# Side-chain preferences at a nanobody interface with ribonuclease HI

Ribonuclease HI is an enzyme that cleaves the RNA strand of RNA–DNA hybrids. The site examined here combined helical surface, part of a strand and the adjoining loops, and the binder was a nanobody (VHH). All structures and outcomes described below came from computational prediction, and no affinity was measured.

Target sequence: MALSIYVDGSGGTNSGYGFFVKETGESNYENKPEITNNQAEYLAIISALKKFENSNDEIIIYSDSKNTVNQLNHEFAINNEQLRSLAREAWSLIAKFSNLKLRWVPRSENLAGKMLGS

Starting nanobody sequence: QLQLVESGGGLVQAGGSLRLSCTASGFTYGMGWFRQGPGKEREFVASIGLSGGYPYYADSVKGRFTISRDNAKNTLYLQMNSLKSEDTAVYYCAAHGEPGVFIRSNFDYWGKGTRVTVSS

Residues were numbered sequentially along each chain, without an antibody numbering scheme. On the target, the site comprised the loop from H74 to I78, the helical residues L72, N73, R84, R88, W91, I94 and A95, the loop residues F97 and S98, and the strand residues N99, L100, K101 and R103. Each step made one replacement in the running best, which was initially the starting design.

## The third binding loop and the helical face

The first step, S105W, altered a binder serine that formed a hydrogen bond with the backbone of target S98. The variant was expected to be a weaker binder and was set aside. It could not be placed reliably on the target, but a plausible explanation was that the bulky indole could not reproduce the short polar link made by a hydroxyl.

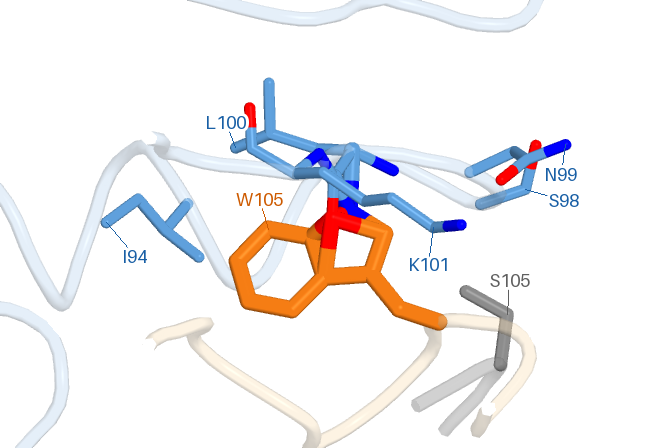
Binder S105W is shown with the old side chain in gray, the new one in orange, and target I94, S98, N99, L100 and K101 in blue. Dashes in these pictures mark polar contacts in a single prediction; the text follows the consensus of the predictions, so the two can differ.

In the same binding loop, F102W enlarged a ring that rested against target H74. This replacement was predicted to be damaging, and phenylalanine stayed. No dependable binding geometry emerged, so a shortage of room beside the histidine could only be inferred.

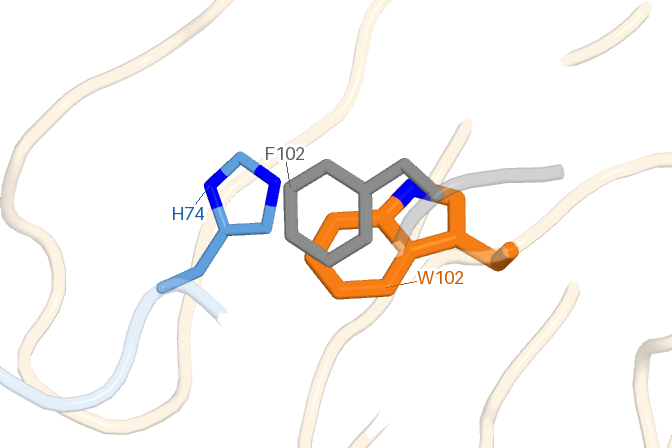
Binder F102W is overlaid on the earlier design's pose beside target H74.

Y54R changed a tyrosine in the second binding loop that lay against target A77, I78 and W91 and hydrogen-bonded to N79 and the I78 backbone. Weaker binding was expected, and the starting design remained the running best. The arginine's contacts were uncertain, although its positive charge may have been unwelcome near target R84 and R88.

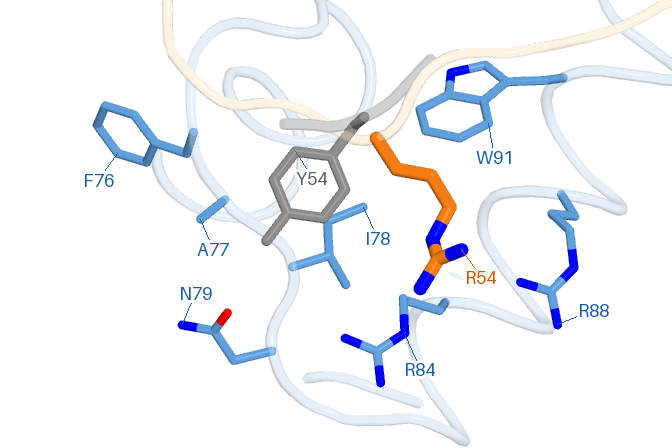
Binder Y54R is superimposed on the earlier pose among target residues including A77, I78, N79, R84, R88 and W91.

With F102Q, the ring against target H74 gave way to a flexible amide. The change was predicted to be damaging and was not kept. The modelled complex was too uncertain to interpret, but the outcome suggested that a polar side chain was a poor substitute for nonpolar surface here.

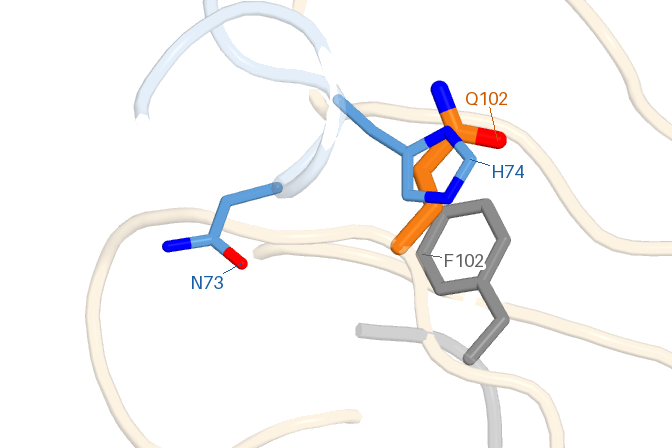
Binder F102Q is laid onto the earlier pose with target N73 and H74.

F102Y preserved the ring that met target H74 and added a hydroxyl at its tip. This variant, too, was expected to be a weaker binder than the starting design. It had no well-defined placement; the added length, or the cost of burying a polar group, may have been responsible.

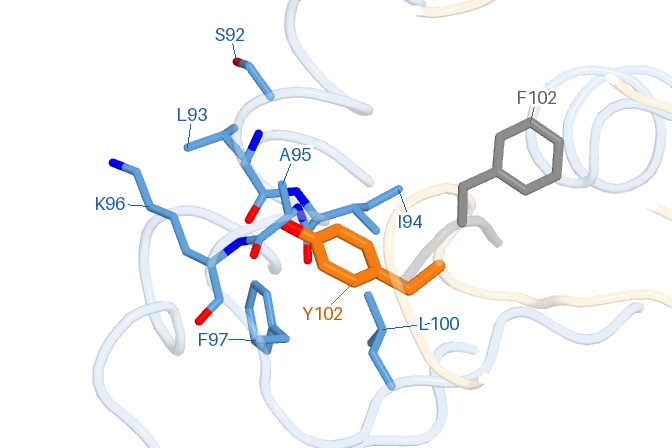
Binder F102Y is overlaid on the earlier pose, with target residues including I94, A95, F97 and L100.

Binder I103 nestled against target I94, N99 and L100, and I103F exchanged its branched side chain for an aromatic one. The replacement was predicted to be damaging, so isoleucine was retained. Although the new contacts could not be established, both residues are hydrophobic, which pointed to size or shape as the likely difficulty.

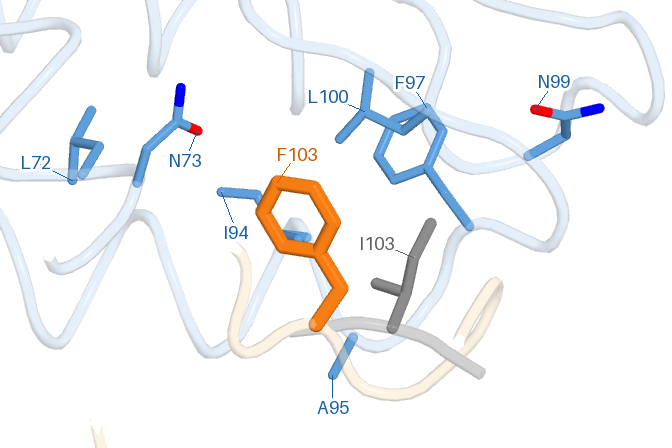
Binder I103F is superimposed on the earlier pose near target L72, I94, F97, N99 and L100.

## Around target H74, E75 and S98

Y29H placed a histidine in the first binding loop, where the tyrosine had only grazed target E75. The variant was expected to be a far stronger binder and became the running best. Binder H29 both lay against E75 and hydrogen-bonded to it. Elsewhere, the backbones of binder L50 and S51 gained hydrogen bonds to the backbone of target H74, and L50 came into contact with E75. The compact imidazole probably suited the carboxylate while letting the second binding loop settle closer to the target.

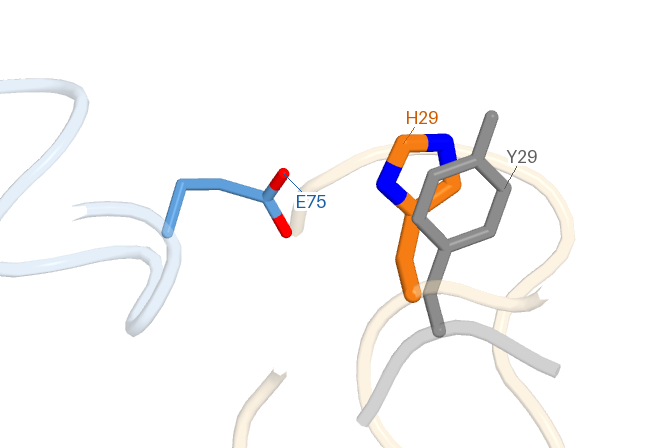
Binder Y29H is shown next to target E75.

In the design carrying H29, binder S51 touched target F76 in addition to its backbone bond with H74. The next step, S51R, was predicted to be damaging and was discarded. The arginine merely brushed target H74, E75 and F76, and the backbone bond was gone, suggesting that a long side chain hindered the close approach of the two loops.

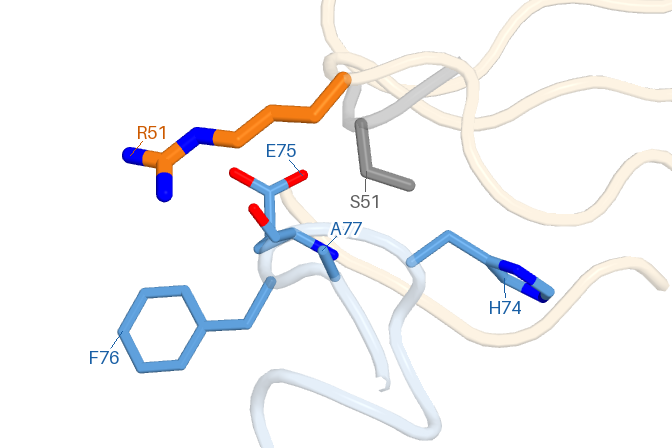
Binder S51R appears alongside target H74, E75, F76 and A77.

S105G removed the binder side chain that hydrogen-bonded to the backbone of target S98. A far weaker binder was expected, and serine was kept. No trustworthy arrangement of the complex was obtained. Since both glycine and tryptophan fared poorly, loss of the hydroxyl was the simplest shared explanation, though glycine may also have loosened the loop.

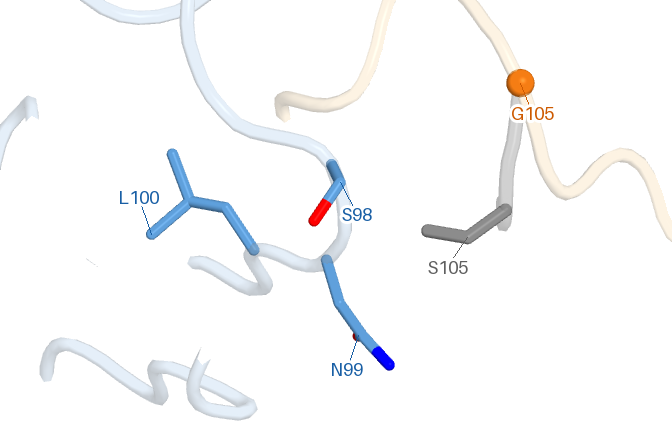
Binder S105G is laid onto the earlier pose beside target S98, N99 and L100.

F102W was then tried in the presence of H29, with the binder's phenylalanine still resting on target H74. It was predicted to be severely damaging relative to the running best. Once more the variant lacked a reliable placement, consistent with an indole being too large for this position in either background.

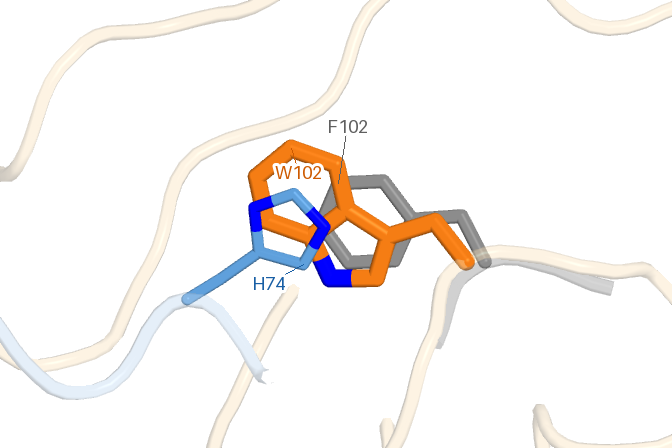
Binder F102W is shown with target H74.

Binder L50 leaned on target E75 and shared a backbone hydrogen bond with H74. Its replacement by tyrosine, L50Y, was expected to weaken binding and was not carried forward. Y50 kept the backbone bond but lost the E75 contact, while neighbouring binder S51 lost both its bond to target H74 and its contact with F76. The larger, stiffer side chain apparently disturbed the fit of the surrounding loop.

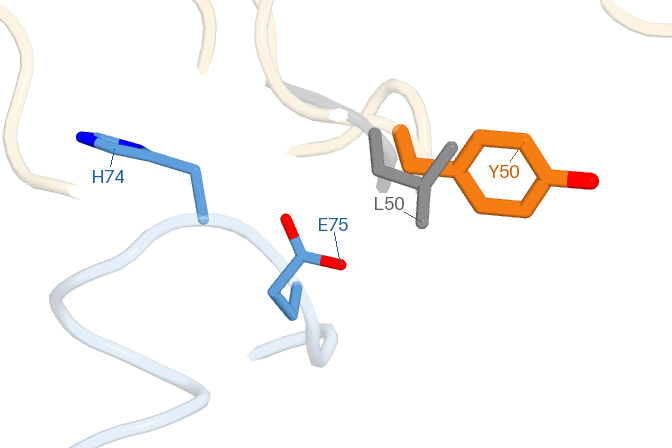
Binder L50Y is drawn beside target H74 and E75.

G49N introduced a side chain at a binder glycine that made only glancing contact with target H74. The prediction was of a much weaker binder, leaving the running best unchanged. The asparagine's contacts could not be assigned. Glycine may have provided the clearance or backbone conformation that binder L50 and S51 needed to reach the target.

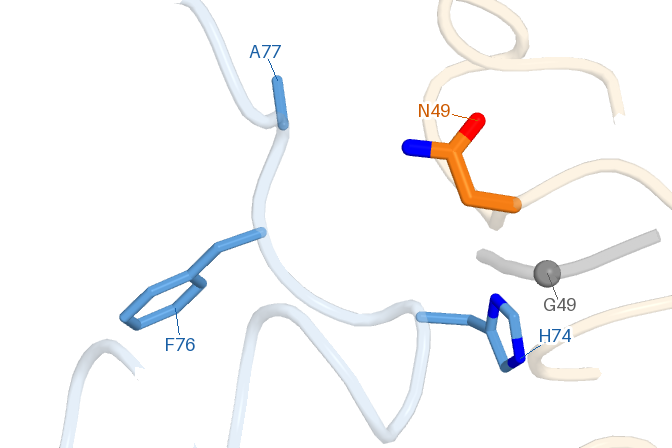
Binder G49N is shown near target H74, F76 and A77.

## From target A77 to W91

In the running best, binder Y54 now hydrogen-bonded to target R84 and lay against R84 and W91. Y54F, which deleted its hydroxyl, was predicted to be tolerated, with no clear gain, and tyrosine stayed. The phenylalanine contacted target I78, R84 and W91 without the hydrogen bond. That bond perhaps contributed little, or the added nonpolar contact made up for it.

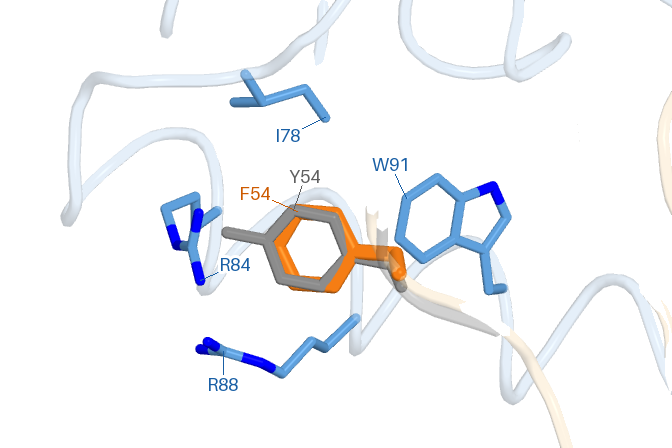
Binder Y54F is shown among target I78, R84, R88 and W91.

The adjacent binder glycine had no consistent contact with the target, and G53D gave it a short acidic side chain. This replacement was predicted to be advantageous and joined H29 in the running best. D53 rested against target A77, and the backbone of binder P99 gained a hydrogen bond to target R103. No salt bridge to the aspartate appeared, so the benefit may have come from added contact or a less flexible loop.

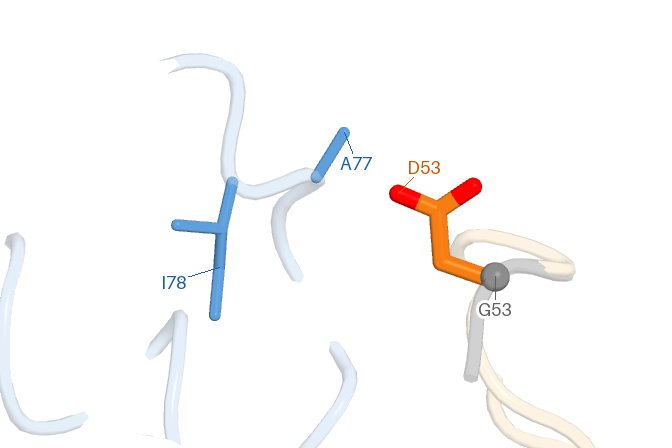
Binder G53D appears next to target A77 and I78.

Y54D put another aspartate beside D53, in place of the tyrosine that bonded to target R84 and touched R84 and W91. Binding was expected to be about the same, and the replacement was not adopted. D54 hydrogen-bonded to target H74 and still touched W91, while the bond between binder P99 and target R103 was lost. Gains and losses seemingly balanced. Position 54 thus did not appear to require a ring, which supported positive charge as the trouble with arginine, although that variant had been tested in a different background.

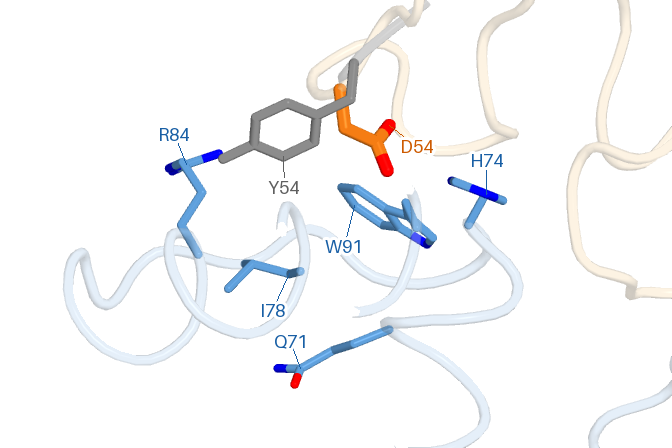
Binder Y54D is drawn with target Q71, H74, I78, R84 and W91.

## The hydrophobic patch and the H74 loop

Binder V101 sat against target I94 and L100, and V101T exchanged one of its methyl groups for a hydroxyl. The change was predicted to be damaging, so valine remained. Threonine kept the contact with target I94 but lost that with L100. Because the two side chains are similar in shape, polarity on a hydrophobic patch was the probable cause.

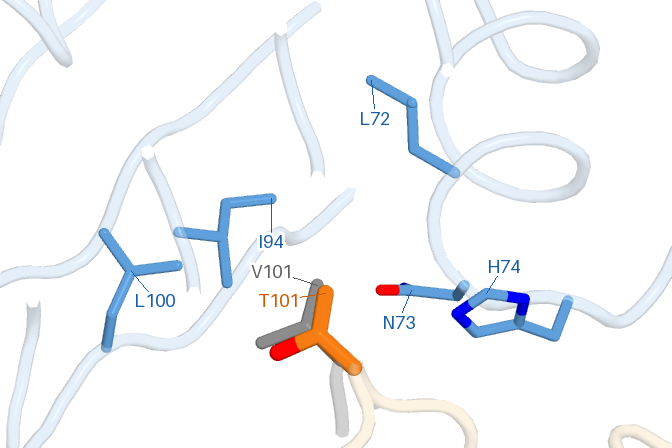
Binder V101T is shown with target L72, N73, H74, I94 and L100.

S51F placed an aromatic ring at the binder serine that touched target F76 and paired with the H74 backbone. The variant was expected to be a far weaker binder and was dropped. F51 contacted target E75 and F76, but its backbone bond disappeared. So did the contacts of binder L50 with target E75 and binder D53 with target A77, along with the salt bridge from binder E98 to target R103. As with arginine at this position, bulk seemed to push the loops apart, here with effects across the interface.

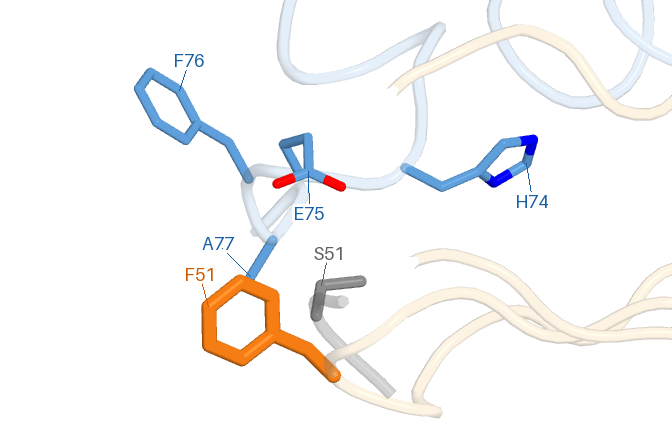
Binder S51F is shown beside target H74, E75, F76 and A77.

F102L substituted a branched aliphatic side chain for the binder ring lying on target H74. It was predicted to be advantageous, and the variant became the running best. Leucine maintained the H74 contact, and binder Y56 gained contacts with target H74 and W91, although the bond from binder P99 to target R103 was lost. Taken with the tryptophan, tyrosine and glutamine variants, this suggested a preference for a moderately sized nonpolar residue, perhaps because it let Y56 approach the target.

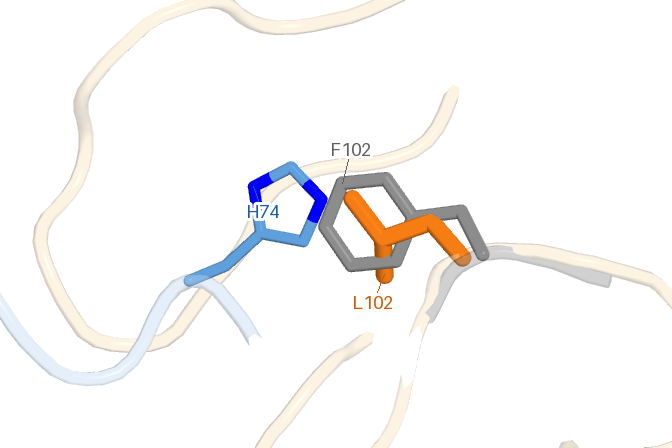
Binder F102L is drawn next to target H74.

## The interface as a whole

The best design overall carried Y29H, G53D and F102L. It was expected to be a far stronger binder than the starting design, and its interface was modelled with confidence.

Final nanobody sequence: QLQLVESGGGLVQAGGSLRLSCTASGFTHGMGWFRQGPGKEREFVASIGLSGDYPYYADSVKGRFTISRDNAKNTLYLQMNSLKSEDTAVYYCAAHGEPGVLIRSNFDYWGKGTRVTVSS

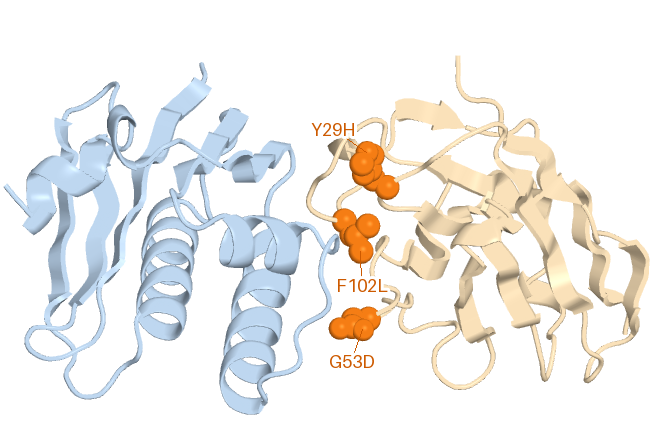
The whole final complex is shown with the target in pale blue, the binder in pale orange and the side chains that differ from the start as orange spheres.

The predictions favored a binder that fitted closely along the target loop from H74 to A77. This meant a histidine at binder position 29 to hydrogen-bond with target E75, glycine at 49, and leucine at 50 and a small serine at 51, whose backbones paired with that of target H74. Aspartate was preferred to glycine at binder position 53, beside target A77. Binder Y54 and Y56 covered target W91, with position 54 accepting tyrosine, phenylalanine or aspartate.

In the third binding loop, the predictions favored aliphatic side chains: V101 and I103 on the patch formed by target I94 and L100, and L102 against target H74. Polar links flanked them, notably from the hydroxyl of binder S105 to the backbone of target S98. Binder E98 formed a salt bridge with target R103, and binder N106 bonded to target L100 and K101, though neither position was varied.

On this computed evidence, the features to avoid in the binder were added bulk at positions 49 to 51, arginine at 54, polar side chains at 101 or 102, aromatic rings at 102 or 103, and loss of the serine at 105.